# Minibinder variants against the bacterial O-methyltransferase MSMEI_4947

Target sequence: MLVKATNAQRILEIGTSNGYSTIWLASSIPNTGMVHTIEVNPLKIEEARDNFEQAQVLQNITQWSGDVCEFLKQTPEQVDFIFLDADRSDYLSIAEPLFSRLKPGGLLVCDNAISHASELEGFVAWVESQSNLTTSLVPVGKGELLVYKDNNHPN

Starting binder sequence: SKEERKELLRLIKEGLLFLAEKVKKADDPEALKEAKRYMREVRRYFREKGRMENFRLFRLILAVLLGKAFEDEGPSVQKFKFELFFFDPDDLQ

Here is the predicted structure of the unmutated complex.
Amino acid sequence: MLVKATNAQRILEIGTSNGYSTIWLASSIPNTGMVHTIEVNPLKIEEARDNFEQAQVLQNITQWSGDVCEFLKQTPEQVDFIFLDADRSDYLSIAEPLFSRLKPGGLLVCDNAISHASELEGFVAWVESQSNLTTSLVPVGKGELLVYKDNNHPN
Amino acid sequence: SKEERKELLRLIKEGLLFLAEKVKKADDPEALKEAKRYMREVRRYFREKGRMENFRLFRLILAVLLGKAFEDEGPSVQKFKFELFFFDPDDLQ
């Protein structure tokens, strides 16, 4: 008999779309873990929900309908991993509250970091100005920017 | 430590690059064997350091990013991705 309470992983995904990446995230964490995914388009939310049921991972996914800024105000819970795949014009404005939700030692991934680099200039500059964040750009696919939050404790 | 996290990021970048090349060769049965061997070697590395939480994060990131990067590819690529990340419970749970 497996004990499911051993390790919970909490993941935040900004932008659900059809749910493909959400399924990969949910399938990759312990059964006690949870993926929180945020999408504003109600048609995409329902399509993604059907996909989650077919993949048998719905129990590890919490879908949020609405604006990312309001979600961040309402849910102070910290997460181990953040995946950004939404409207890049919003990223700079939510950067500080977004990273405050990332646990020390956690990782954020920003998709499309090469293909849409011009849309990310402000966000990337902000991230690079933060002494507790380390970046690595990986030229796979459309470009993945990895951002690590230092697990050292500042005062 | 900061050095440990820089090492993790380096391994993620190297793993993404290496595995992306293997995914592009999904029709070659040696590519999957090499990819699985690589994942077992990285798992052993973190196990020997007592840092299996880092291996789990490493595997999670690779699964998501390779899944996204090759999401539009044909069935052999999709099978490769699933075989690498989901069907070797001794090595990849």

All structures and binding effects described here are computed predictions, and none was measured.

## Step 1: S1H and F86Y

With S1H and F86Y, the model rated the binder about as likely to bind as the starting design. Binder F86, in a loop, had rested against target W24 and S27, while S1 had grazed target N151. Neither replacement held a steady contact, suggesting that the old ones were dispensable. The start remained the current lead.

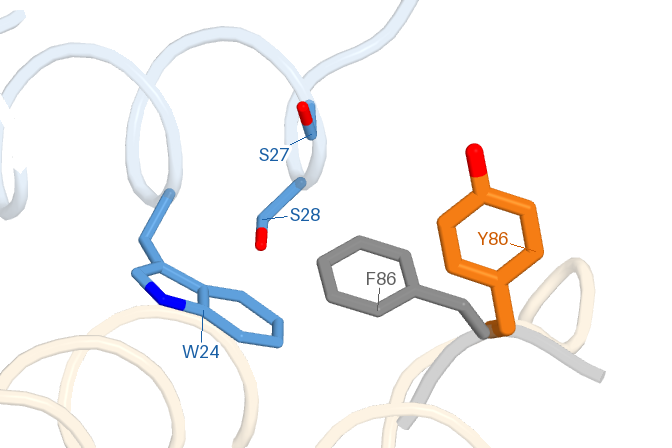
F86Y beside target W24, S27 and S28, with the old side chain gray, the new one orange and target residues blue. In every panel, a dashed line is a polar contact in that particular model; only those that persist from model to model count as bonds in the text.

## Step 2: A20T and A69T

A20T and A69T left the predicted chance of binding about the same and were not kept. In binder helix 1, the larger T20 turned a glancing contact with target V140 into packing. In helix 3, A69 had brushed target V140 and G141, whereas T69 brushed only G141.

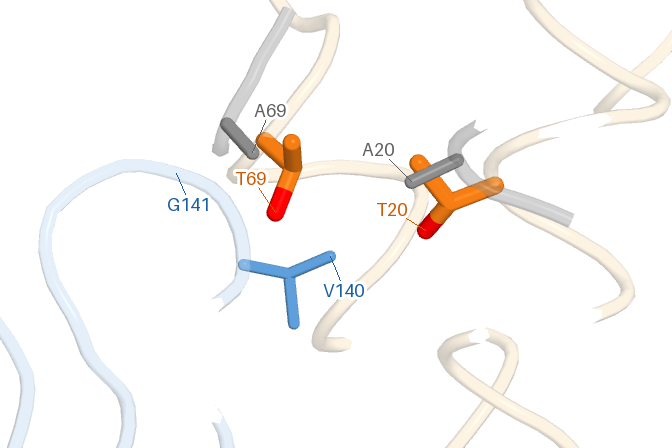
A69T and A20T near target V140 and G141.

## Step 3: L65R

L65R made the design less likely to bind, by the model, and was dropped. The leucine in helix 3 had lain against target V109 and E144, but the arginine variant could not be placed with confidence. A long, charged side chain may fit poorly in this partly nonpolar site, despite the nearby acid.

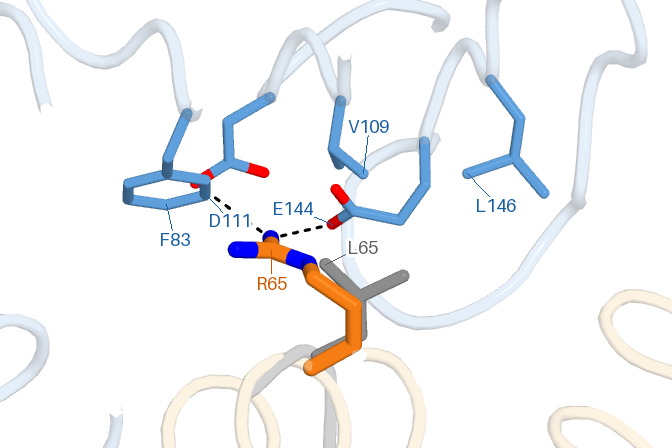
L65R with target F83, V109, D111, E144 and L146.

## Step 4: F86L

F86L made no real difference to the modelled likelihood of binding and was set aside. Leucine gave up the ring's contacts with target W24 and S27, while binder K68 gained one with target F83. An aromatic residue seemed unnecessary at this loop position.

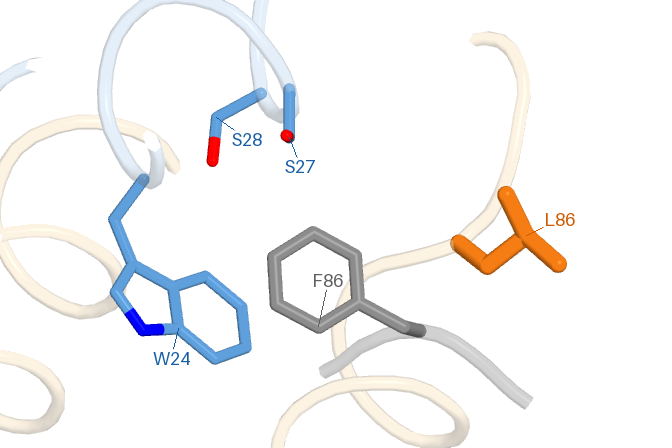
F86L near target W24, S27 and S28.

## Step 5: K2N and K13Y

The K2N and K13Y variant was predicted to be about as likely to bind as the current lead, which stayed. In helix 1, Y13 traded the lysine's hydrogen bond to the target L137 backbone for broader packing along target L137, V138 and P139, perhaps an even exchange. Binder N2 only skimmed target D150.

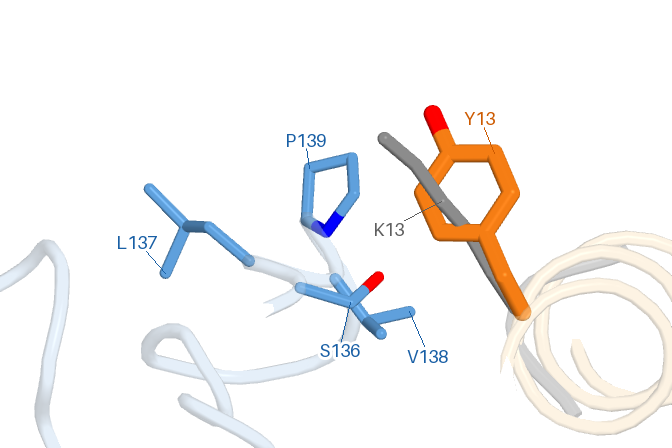
K13Y along target S136, L137, V138 and P139.

## Step 6: K68R and F82Y

After K68R and F82Y, binding was about equally likely in the model, and neither edit was retained. In helix 3, arginine preserved the positive charge and the salt bridges to target D85 and D111, and lay against target S21 and F83. In helix 4, Y82 met target W24 as phenylalanine had.

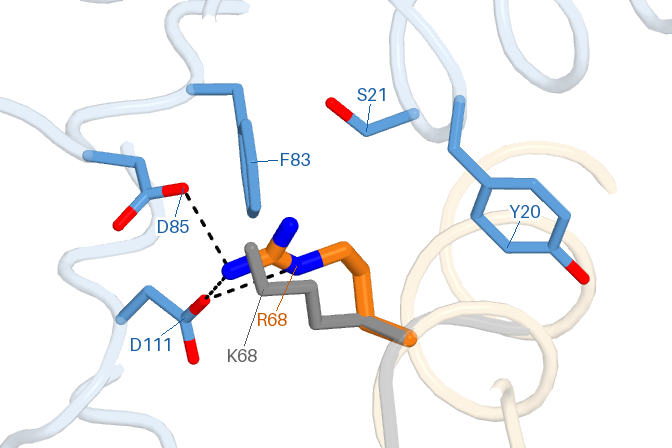
K68R among target Y20, S21, F83, D85 and D111.

## Step 7: P75E and F86K

P75E and F86K left the computed chance of binding essentially level, so the current lead stood. Binder position 75, in helix 4, had no lasting target contact in either form. K86 lost the packing against target W24, but neighbouring binder F87 gained a backbone hydrogen bond with target S27 and contact with I29, possibly compensating.

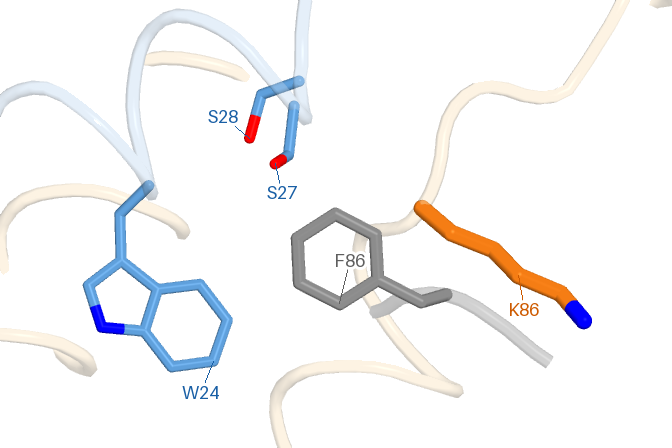
F86K beside target W24, S27 and S28.

## Step 8: S1L and I61W

With S1L and I61W, the model found binding neither clearly more nor less likely, and the pair was not kept. Binder L1 lost the faint contact with target N151. In helix 3, W61 met target F81 and L107 as isoleucine had, so this nonpolar patch apparently could accommodate a large ring.

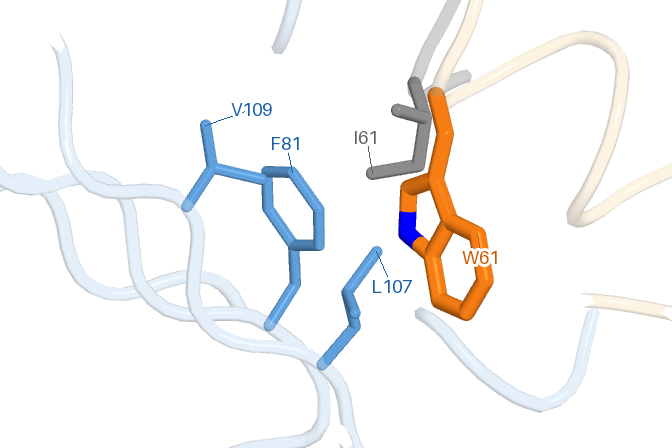
I61W facing target F81, L107 and V109.

## Step 9: L65I and F86K

L65I and F86K together made the design far more likely to bind, by the model, and it became the current lead. Binder I65 kept the contacts with target V109 and E144, while K86 left target W24 and only grazed S27. Elsewhere, binder L8, L9 and I61 gained contacts with target Y148, S136 and V109, respectively.

Isoleucine branches closer to the backbone than leucine and may have changed how the helices settled, while lysine suits an exposed loop. Neither edit was tried alone, so the gain belonged to the pair.

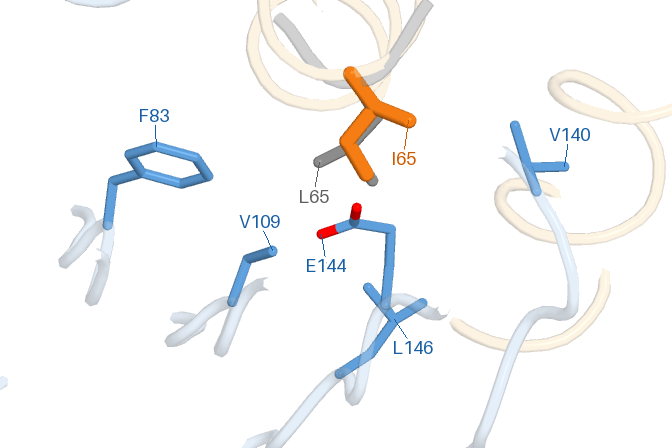
L65I with target F83, V109, V140, E144 and L146.

## Step 10: R56D

R56D left the binder far less likely to bind than the new lead in the prediction and was discarded. The arginine in helix 3 had only brushed target T6 and Q9, and aspartate held neither contact. That small loss hardly explained the result. The charge reversal may have unsettled the helix, since binder L60 and V64 also lost contact with target L25 and S21, respectively.

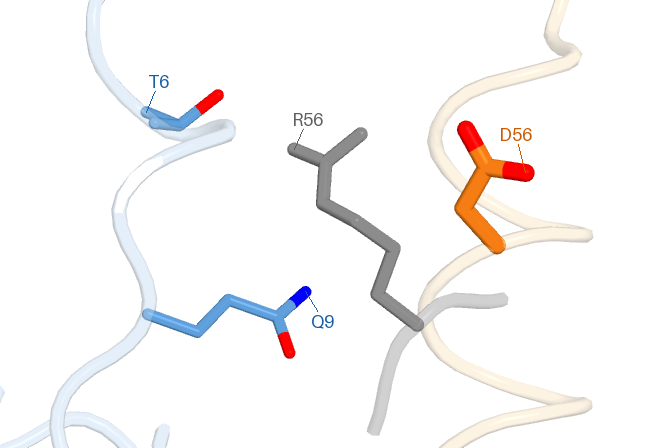
R56D near target T6 and Q9.

## Step 11: K68N and K81R

K68N with K81R made predicted binding far less likely, and the current lead stayed. The shorter, neutral N68 replaced the salt bridges to target D85 and D111 with a hydrogen bond to D111, and no longer reached target S21. In helix 4, R81 kept the hydrogen bond to target Y20 and contact with W24. The visible losses centred on binder position 68, but the edits were not separated.

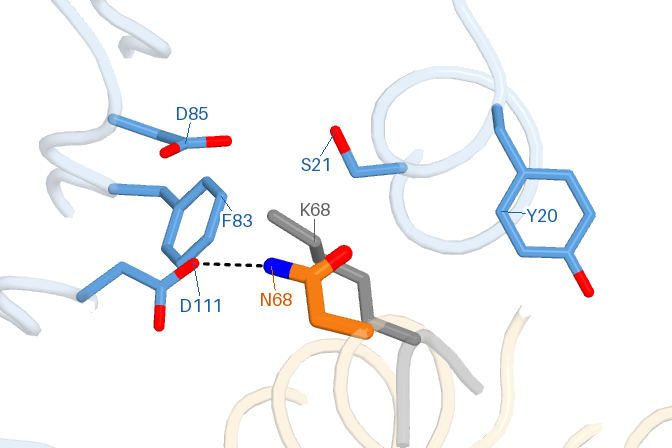
K68N among target Y20, S21, F83, D85 and D111.

## Step 12: L17W and R56Q

The model judged the L17W and R56Q variant far less likely to bind, and it was dropped. In helix 1, W17 lost a light contact with target V140, and binder L9 and K13 lost packing against target S136 and V138. Binder Q56 gained a hydrogen bond to target Q9. The added bulk, the lost positive charge or both could have been responsible.

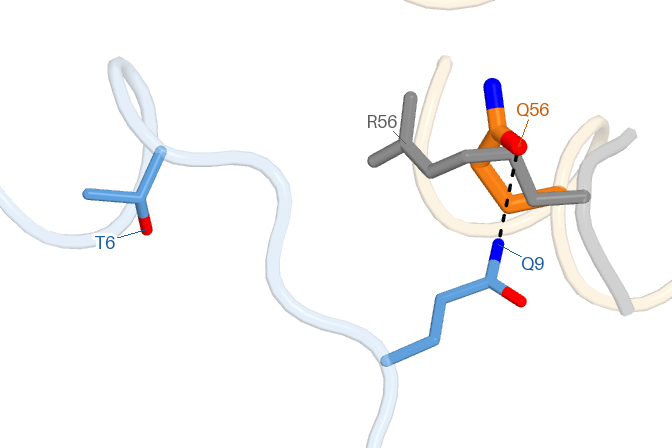
R56Q beside target T6 and Q9.

## Step 13: L57V and K86R

Carrying L57V and K86R, the design was computed to be far less likely to bind and was not kept. In helix 3, L57 had reached target F81 and L107, whereas valine merely skimmed G105. Binder R86 grazed target S27 just as lysine had. Lost nonpolar reach was a plausible cause, though L57V was not tested alone.

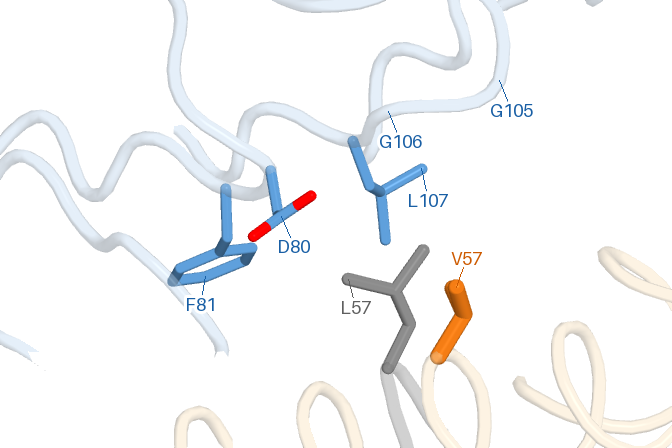
L57V with target D80, F81, G105, G106 and L107.

## Step 14: L60Y and A63E

L60Y and A63E, both in helix 3, made binding far less likely in the model and were rejected. Y60 left target L25 and spread onto T6, S28 and I29, while E63 formed a hydrogen bond to target S28. The binder shifted, and its R5 and L8 lost contact with target T134 and Y148. The larger side chains may have displaced it.

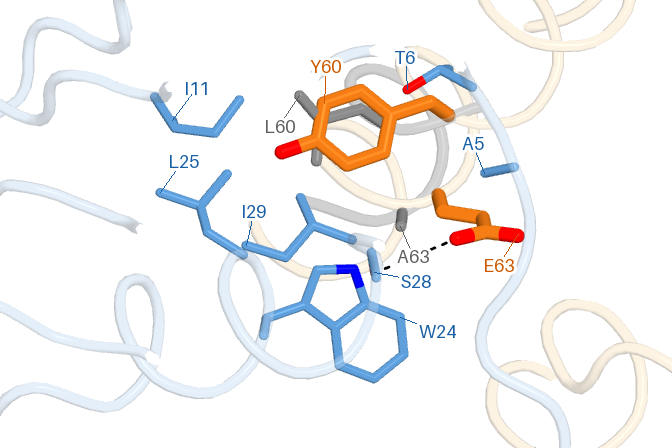
L60Y and A63E near target T6, I11, W24, L25, S28 and I29.

## Step 15: K68Y

K68Y alone gave a design far less likely to bind, by the model, so the current lead held. Tyrosine exchanged the salt bridges for hydrogen bonds to target E13 and S21. Binder L60, V64 and E71 lost their respective contacts with target L25, S21 and Y20, suggesting that the rigid ring disturbed packing along helix 3 and the following loop.

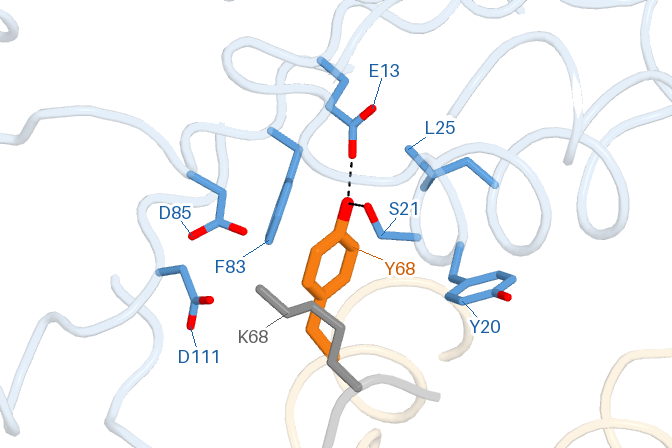
K68Y among target E13, Y20, S21, F83, D85 and D111.

## Step 16: I61A

With I61A, the binder was predicted to be more likely to bind and became the current lead. Alanine kept contact with target F81 but not L107 or V109. Meanwhile, binder L57 gained target D80 and G106, and binder L9 gained target T135. The small side chain may have let other residues settle closer, although the earlier tolerance of tryptophan argued against a simple size rule.

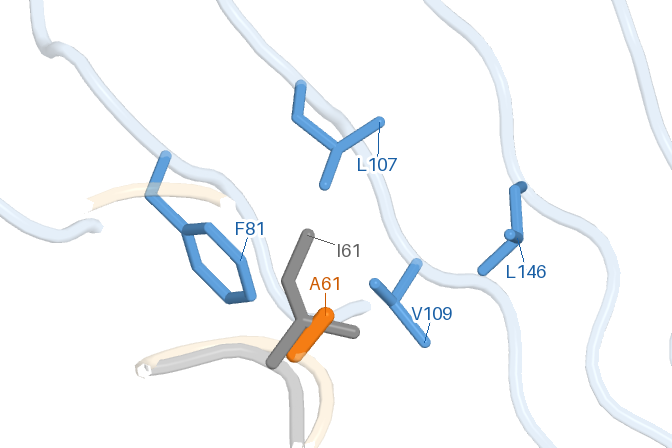
I61A facing target F81, L107, V109 and L146.

## Step 17: R5G and K81L

R5G and K81L made binding more likely in the model, and both joined the current lead. In helix 1, glycine gave up most of the arginine's contact with target T134, Y148 and D150, while the binder's S1 backbone gained hydrogen bonds to target D150, N151 and H153. Glycine's flexibility may have freed that end of the chain. Binder L81 kept the contact with target W24, offering a nonpolar partner for its ring. Each edit's share remained unknown.

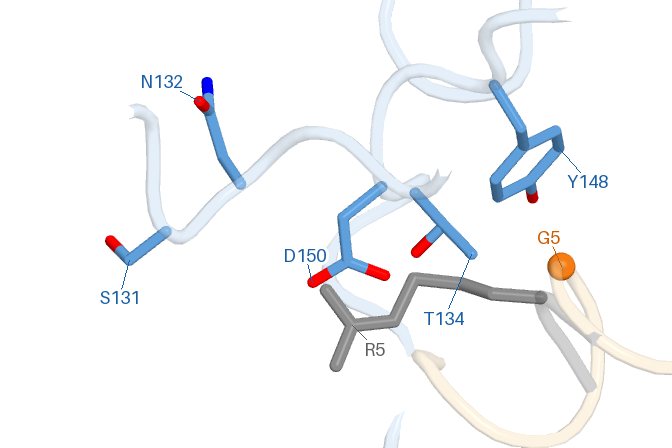
R5G near target S131, N132, T134, Y148 and D150.

## Step 18: I12V and K68L

I12V and K68L left the design about as likely to bind as the current lead, by the model, and were not adopted. In helix 1, V12 still met target L146. Binder L68 lost the salt bridges but lay against target Y20, S21 and F83, suggesting that nonpolar packing could stand in for charge pairing here.

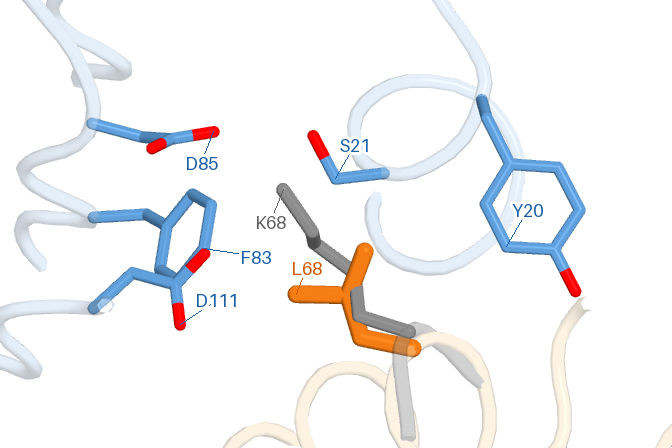
K68L among target Y20, S21, F83, D85 and D111.

## The design with R5G, I61A, L65I, K81L and F86K

The best design came from step 17. It had a confidently predicted interface and was far more likely to bind than the start, by the model.

Final sequence: SKEEGKELLRLIKEGLLFLAEKVKKADDPEALKEAKRYMREVRRYFREKGRMENFRLFRLALAVILGKAFEDEGPSVQKFLFELFKFDPDDLQ

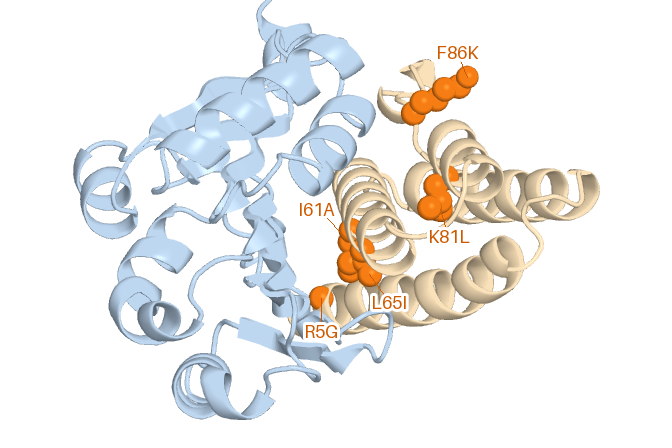
The final complex, with the target pale blue, the binder pale orange and side chains that differ from the start as orange spheres.

The predictions favored a binder whose helix 3 lays aliphatic side chains across target I11, L25, F81, F83, L107 and V109. That meant leucine at binder positions 57 and 60, alanine at 61, valine at 64 and isoleucine at 65, with arginine retained at 56. Position 68 accepted lysine or arginine paired with target D85 and D111, or leucine packed nearby.

On either side, the favored design placed binder L8, L9, I12 and L16 against the target strands bearing V138, L146 and Y148, and binder L81 against target W24. Its N-terminus formed hydrogen bonds with the target's tail, and binder position 86 needed no aromatic ring.

Single edits argued against aspartate at binder position 56, arginine at 65 and tyrosine at 68. Paired edits cautioned, less specifically, against shortening 57, enlarging 17, 60 or 63, and placing glutamine at 56 or asparagine at 68. Several of those variants gained a hydrogen bond and still fared far worse, so the predictions favored preserving the fit of the whole interface over adding a local polar contact.